Engineer: How does a binder grip helices where greasy leucine and phenylalanine lie among charged lysine, arginine and glutamate? That is the problem posed by this acyltransferase from Solimonas.

Target sequence: MVDARDPDAGRTGLTPPATALYGHAEYTQTALKLITRTHLRLCLFSPELDRRVWGHPGLVELLRAFALRSAHAEIRILVHRPQRIAQASHRLVELARRLPSRIRIREVSEERRSFLEEYVIGDELAVLRKRRHDDAEAQWYDHAPMEARRLRRRFDALWDESLPARELAELRI

Starting nanobody, numbered sequentially: QVQLQESGGGLVQAGGSLRLSCAASGNLASLPVMGWYRQAPGKEREFVAAILNDGDTMYADSVKGRFTISRDNAKNTVYLQMNSLKPEDTAVYYCASLLDGYWGQGTQVTVSS

Predicted structure:
Amino acid sequence: MVDARDPDAGRTGLTPPATALYGHAEYTQTALKLITRTHLRLCLFSPELDRRVWGHPGLVELLRAFALRSAHAEIRILVHRPQRIAQASHRLVELARRLPSRIRIREVSEERRSFLEEYVIGDELAVLRKRRHDDAEAQWYDHAPMEARRLRRRFDALWDESLPARELAELRI
Amino acid sequence: QVQLQESGGGLVQAGGSLRLSCAASGNLASLPVMGWYRQAPGKEREFVAAILNDGDTMYADSVKGRFTISRDNAKNTVYLQMNSLKPEDTAVYYCASLLDGYWGQGTQVTVSS
Repeated sequence: MVDARDPDAGRTGLTPPATALYGHAEYTQTALKLITRTHLRLCLFSPELDRRVWGHPGLVELLRAFALRSAHAEIRILVHRPQRIAQASHRLVELARRLPSRIRIREVSEERRSFLEEYVIGDELAVLRKRRHDDAEAQWYDHAPMEARRLRRRFDALWDESLPARELAELRI
Repeated sequence: QVQLQESGGGLVQAGGSLRLSCAASGNLASLPVMGWYRQAPGKEREFVAAILNDGDTMYADSVKGRFTISRDNAKNTVYLQMNSLKPEDTAVYYCASLLDGYWGQGTQVTVSS
């Protein structure tokens, strides 16, 4: 029964304007909010897995709590170059080693390393994203089911073709 | 430097209630994520609850529906209301400022059967 009578009402009523964020502090704080609202699956596309954010002790503690809250909670992470990430310690990587059935990290194919964005999807409802992973500016979509589903399908397609990040699974020194 | 001090612990019978308080020495509104953790003897510290400045909350499944975290920025205090207490809830409870890394000294909660 939904027709062209009100073509934008669903988008306007269901997708609030994005909130612009600037800098690591606002981004990290908003990532914590996204984690708090996520119940089942958190999907993170992060080319370099920036440790100032994704290695922050407080954020990793909330990711741990999320991953352990139920048998069905999971975190999926896509990165570009796990070898570069493995060059230094990383709290989220350490957590993933301890919870391998809950937190899984995969490496995209070399062909896909041209995808320079970063985004985080909470279930299929909330989105936190950067146009380029190294931008200072980010966009927060508090409740955006259409955008979240679109990005989730893209994430899942990349996930299904990606391989486990073997360099991050190994305990080094 | 912010100091956190827990209070309100004690001995309570199973099924009872307690309310823990965490007093912050500075401006609580400047601490964006506050949380409660607990540690039972011989166990690892575990997450209990968190509350953000905007009022969003997160709970461990083991306490959801029984515990309520809240914050009163005017009083610089975070609370944990604990209802329907079980012997399994026996632990030292710690208040924390997650992004800033501040931790309290803990308050003992003992639930007798």

Analyst: It has to cover the nonpolar patches without stranding charges. All structures and binding changes here are computed, not measured. Each mutant is compared with the parent, the best design so far.

Engineer: The binder's M58, in CDR2, rests on target T36, A65 and F66. Does M58Y bind more poorly, as my colleague thinks?

Analyst: Yes, predicted binding falls, and no reliable pose emerges. A rigid ring may fit less well than flexible methionine.

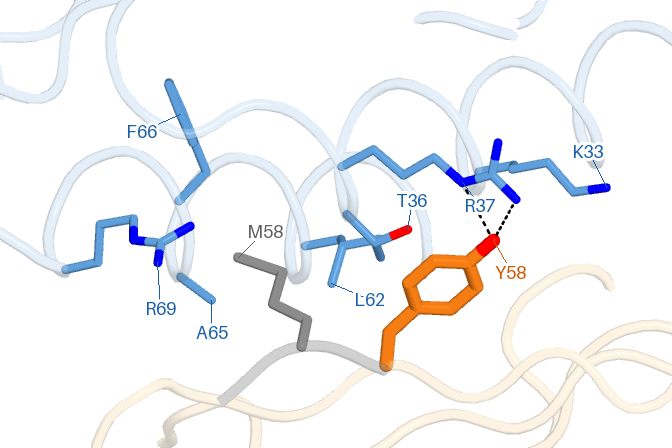
M58Y near target T36, A65 and F66, with the old side chain gray, the new one orange and target residues blue. Throughout, dashed lines are the polar contacts of just the one model drawn; only those that persist from model to model count as bonds in the text.

Engineer: In CDR3, L98 grazes target H56 and G58, while L99 lies against target Q29, L32 and H56. Does L98N/L99T improve binding?

Analyst: No, modelled binding declines and the placement is uncertain. Losing nonpolar surface could matter, but neither edit is isolated.

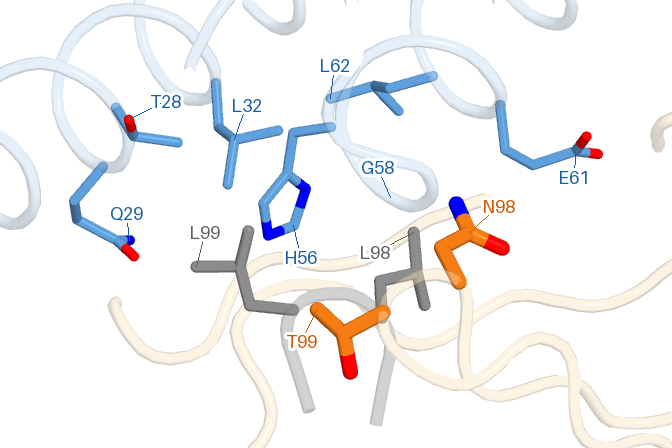
L98N/L99T near target Q29, L32, H56 and G58.

Engineer: P32, in CDR1, meets target Q29. With that lightly engaged L98 changed too, is P32G/L98S a good idea or a bad one?

Analyst: Bad; predicted binding drops, with no settled pose. Glycine may loosen the loop, though serine could also be responsible.

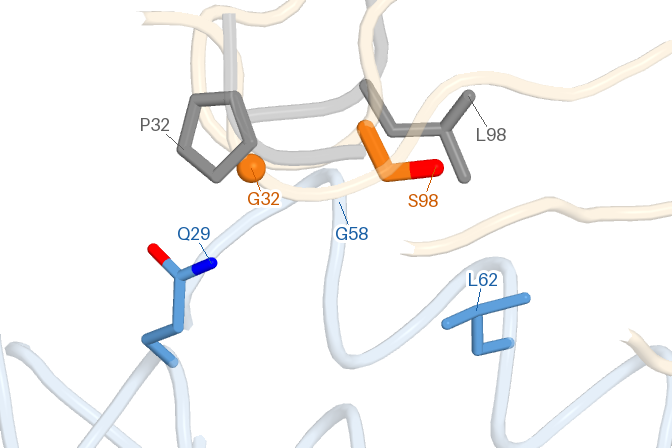
P32G/L98S near target Q29, G58 and L62.

Engineer: CDR2's D54 and D56 form salt bridges with target K33 and R37, respectively. My colleague expects D54N/D56L/M58G to weaken binding. Does it?

Analyst: Yes, in the prediction, which cannot place it reliably. Both charges and the methionine's packing go at once, so any could matter.

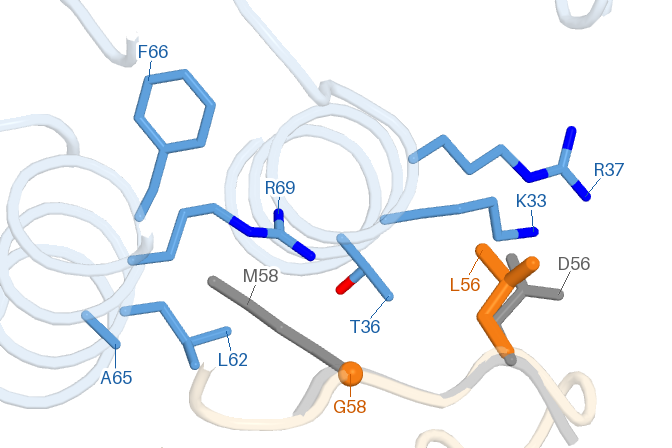
D56L and M58G on the parent's pose, near target T36, R37 and F66.

Engineer: CDR2's L52 leans on target K33. Is L52D/D56E/L98T, which also alters the partner of target R37 and the CDR3 leucine, an improvement?

Analyst: No, computed binding declines sharply, without a dependable pose. Position 52 may need nonpolar contact more than a charge opposite lysine, but this is three edits together.

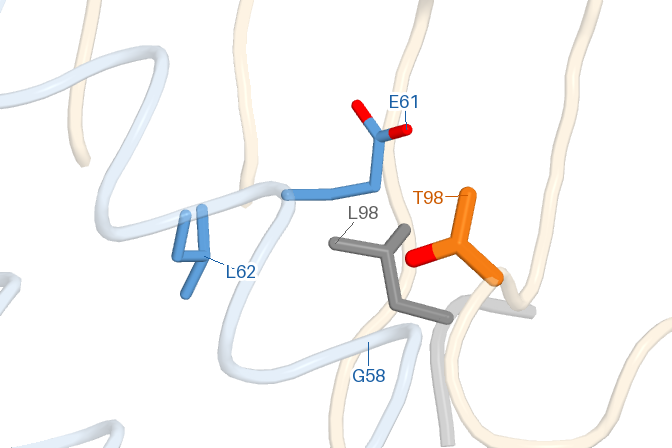
L98T on the parent's pose, near target G58, E61 and L62.

Engineer: L52K/M58R/L98R replaces three nonpolar residues, those by target K33, F66 and G58. Good or bad?

Analyst: Bad; expected binding drops and the pose is unresolved. Target K33, R37 and R69 may repel the added positive charge.

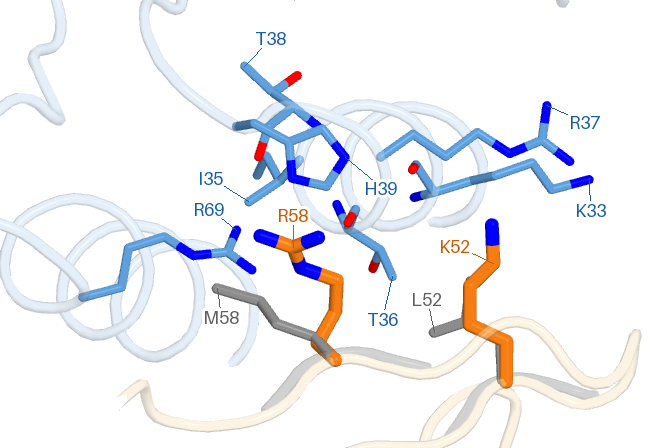
L52K and M58R on the parent's pose, near target K33, R37 and R69.

Engineer: D56L/L98P changes the salt bridge partner of target R37 and the leucine skimming target H56 and G58. Is my colleague right to expect weaker binding?

Analyst: No, predicted binding is comparable, so the parent stays. L56 lies against target T36 and R37, and P98 still only skims the surface. Packing may make up for the salt bridge.

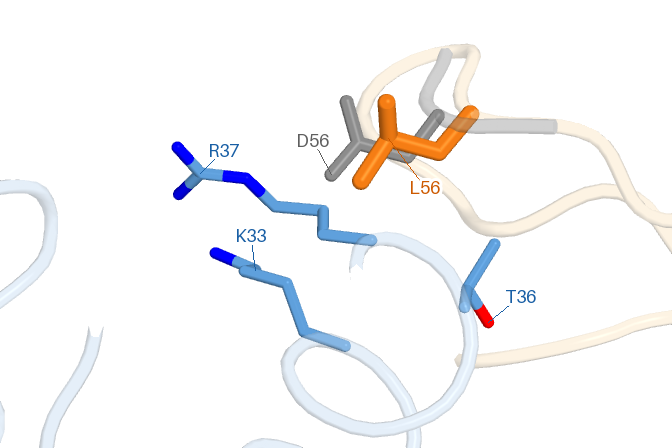
D56L near target K33, T36 and R37.

Engineer: The binder's P32 contacts target Q29, and T57 in CDR2 just reaches target T36. Does P32L/T57A improve on the parent?

Analyst: Yes, modelled binding improves, making this the parent. Both positions keep their contacts, while framework F47 loses target L62. The contacts don't explain the gain.

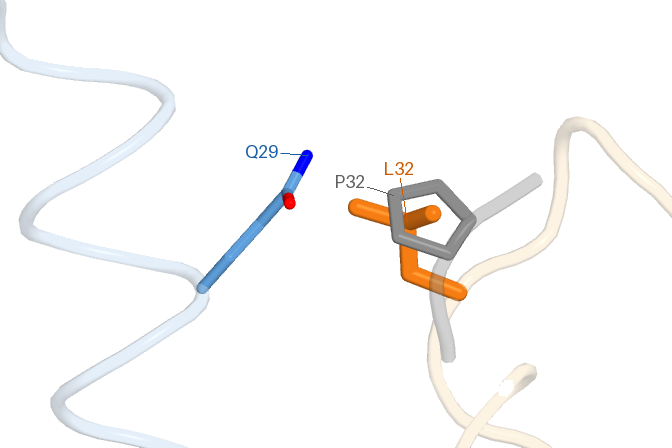
P32L beside target Q29.

Engineer: Binder L32 sits on target Q29, CDR1's V33 on target L32, and L52 on target K33 and T36. Is L32P/V33L/L52P a good idea?

Analyst: No; predicted binding drops steeply, leaving no trustworthy pose. Proline has already been accommodated at 32, so crowding at 33 or a distorted backbone at 52 seems likelier.

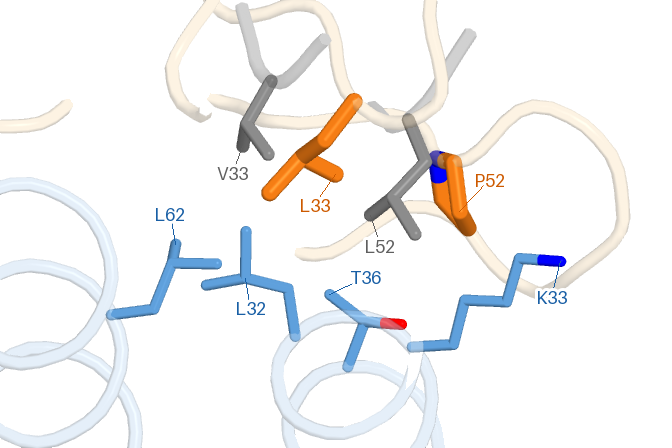
V33L and L52P near target L32, K33 and T36.

Engineer: The binder's L99 covers target L32 and H56. My colleague suspects L99E binds more poorly. True?

Analyst: No, it is predicted to bind more strongly and becomes the parent. E99 only brushes target H56, P57 and G58, and M58 loses a contact with target L62. Glutamate may suit an exposed edge, but no new interaction accounts for the gain.

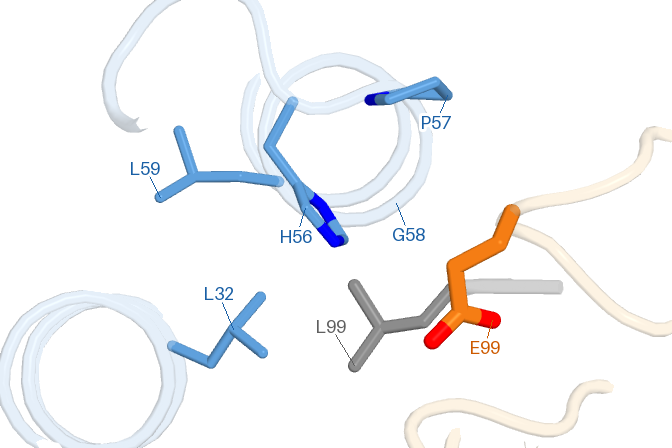
L99E near target L32, H56, P57 and G58.

Engineer: M58 now spans target T36, A65, F66 and R69, and its neighbour Y59 grazes that arginine. Is binding better with M58L/Y59F?

Analyst: No, computed binding declines. L58 trades target T36 for L62, F59 remains peripheral, and framework K64 comes near the like-charged target R69. Methionine's reach may matter, though Y59F could contribute.

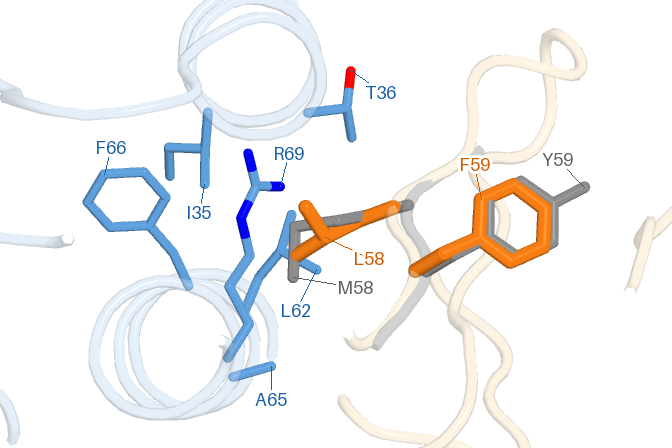
M58L/Y59F near target T36, L62, F66 and R69.

Engineer: Binder L32 and V33 both touch target L32, the former also Q29, and D56 pairs with target R37. Good or bad: L32P/V33Q/D56S?

Analyst: Bad; expected binding falls heavily, and the pose is uncertain. Polar glutamine against leucine is a plausible cause, since the other two positions have tolerated changes.

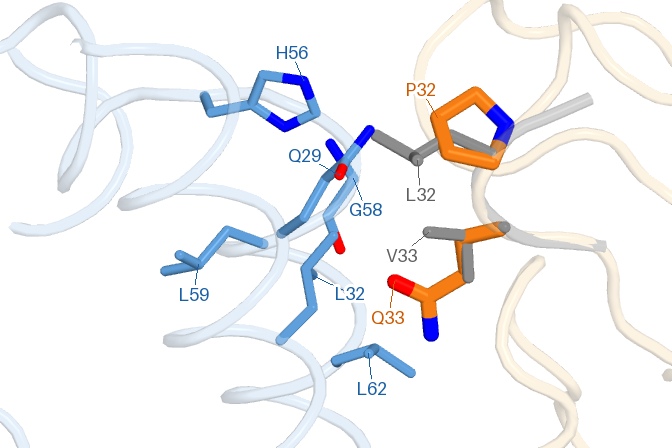
L32P and V33Q on the parent's pose, near target Q29, L32 and L62.

Engineer: L52 nestles against target L32, K33 and T36. Does L52Y weaken binding, as my colleague believes?

Analyst: Yes, greatly, according to the prediction, and no convincing pose appears. The ring is probably too bulky so close to the helix.

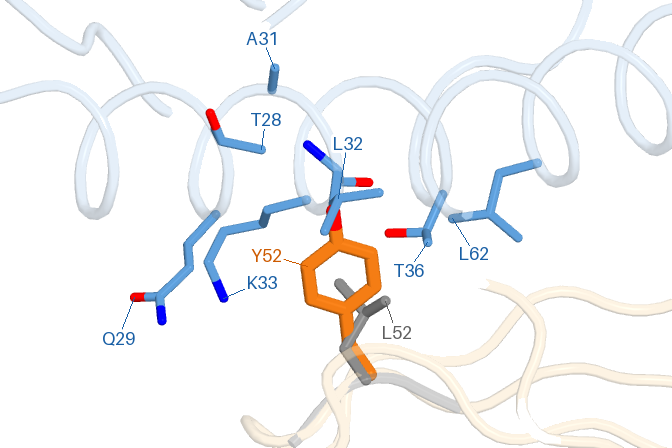
L52Y on the parent's pose, near target L32, K33 and T36.

Engineer: In this parent, L98 rests on target E61 and L62. Does L98Y improve binding?

Analyst: No, predicted binding declines. Y98 meets target G58 and E61 but misses L62, and that lost nonpolar contact may be the cost.

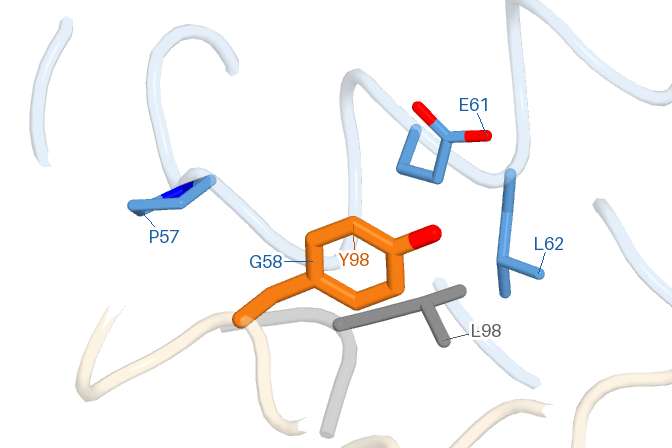
L98Y near target G58, E61 and L62.

Engineer: L98Q/E99S changes that same leucine and the glutamate skirting target H56, P57 and G58. Good idea or bad?

Analyst: Bad; modelled binding drops. Both new residues hydrogen-bond to target E61, but Q98 leaves target L62, binder L32 leaves target Q29, and L52 leaves target K33. The hydrogen bonds apparently don't repay the lost packing.

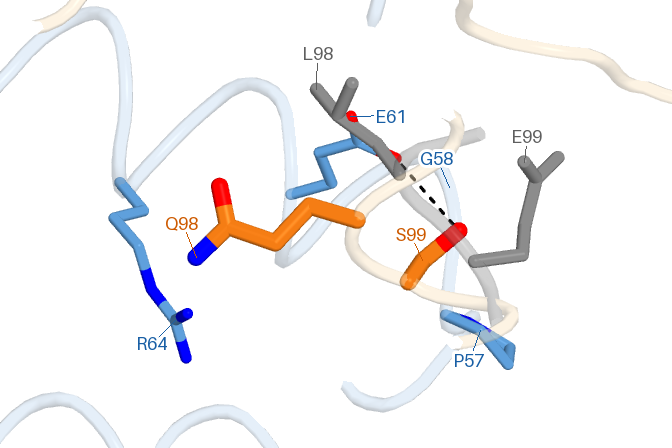
L98Q/E99S near target P57, E61 and R64, with the old binder laid onto the new pose.

Engineer: L32P/L52V/L98Y replaces three leucines: the first on target Q29 and L32, the second on target L32, K33 and T36, the third on target E61 and L62. My colleague expects poorer binding. Do you?

Analyst: No, predicted binding is stronger, and this becomes the parent. P32 meets target Q29 and K33, V52 meets K33, T36 and R37, and Y98 spans target L32, G58, E61 and L62. E99 gains a hydrogen bond to target Q29, though D54 loses its salt bridge to K33. Tyrosine alone was unfavorable, so the smaller residues may let the binder settle where the ring fits.

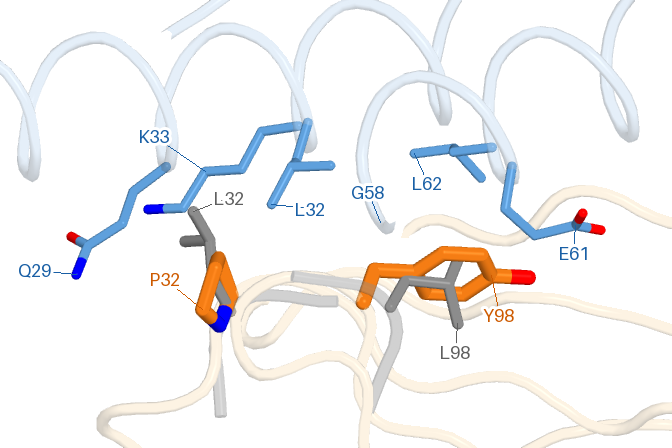
L32P and L98Y near target Q29, L32, E61 and L62, with the old binder laid onto the new pose.

Engineer: With V52 against target K33, T36 and R37, is V52E an improvement?

Analyst: No, computed binding declines sharply, with no secure pose. Despite the positive neighbours, burying a carboxylate here probably costs too much.

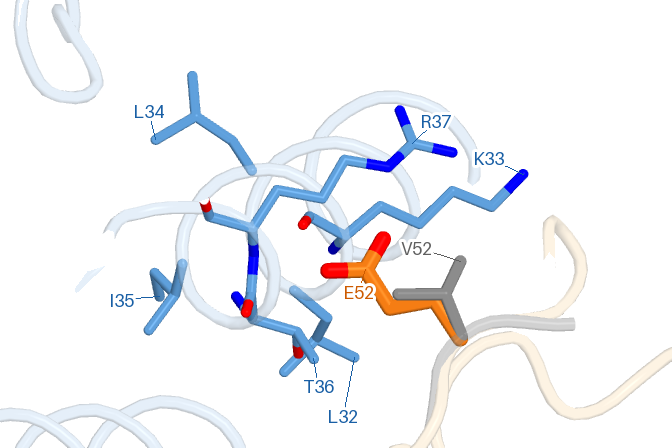
V52E on the parent's pose, near target K33, T36 and R37.

Engineer: Y98 covers target L32, G58, E61 and L62. Is Y98S good or bad?

Analyst: Bad; predicted binding plunges. S98 makes a backbone hydrogen bond with target G58 but reaches neither leucine, and both P32 and V52 lose target K33. The ring seems to steady the wider interface.

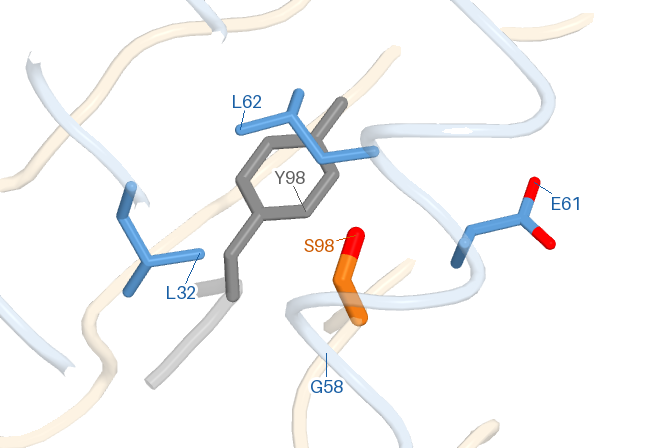
Y98S near target L32, G58, E61 and L62.

Engineer: Which design comes out best?

Analyst: The one carrying L52V/T57A/L98Y/L99E, with proline restored at 32. It is predicted to bind far better than the start, in a confidently modelled pose.

Its sequence: QVQLQESGGGLVQAGGSLRLSCAASGNLASLPVMGWYRQAPGKEREFVAAIVNDGDAMYADSVKGRFTISRDNAKNTVYLQMNSLKPEDTAVYYCASYEDGYWGQGTQVTVSS

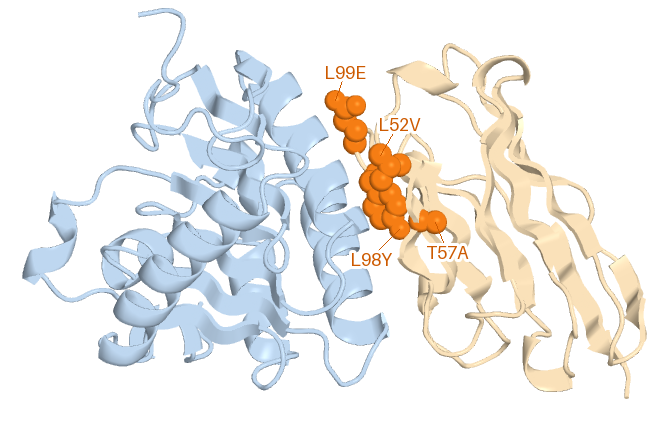
The final complex, target pale blue and binder pale orange, with side chains that differ from the start as orange spheres.

Engineer: What does this target want from a binder?

Analyst: The predictions favor compact nonpolar residues at binder positions 33 and 52, against the helix bearing target L32, K33 and T36. They favor methionine at 58, reaching from target T36 to A65, F66 and R69. Tyrosine at 98 covers target L32 and L62, but is favored only in the design with P32 and V52.

Acidic residues suit the edges: D54 and D56 pair with target R37, although 56 seems tolerant, and E99 hydrogen-bonds to target Q29. The framework helps too, with Y37 hydrogen-bonding to target E61 and F47 lying on target A65 and R69.

The predictions argue against charge or a large ring at 52, replacing M58, and trading nonpolar cover at 98 for small or polar side chains, even when these make hydrogen bonds.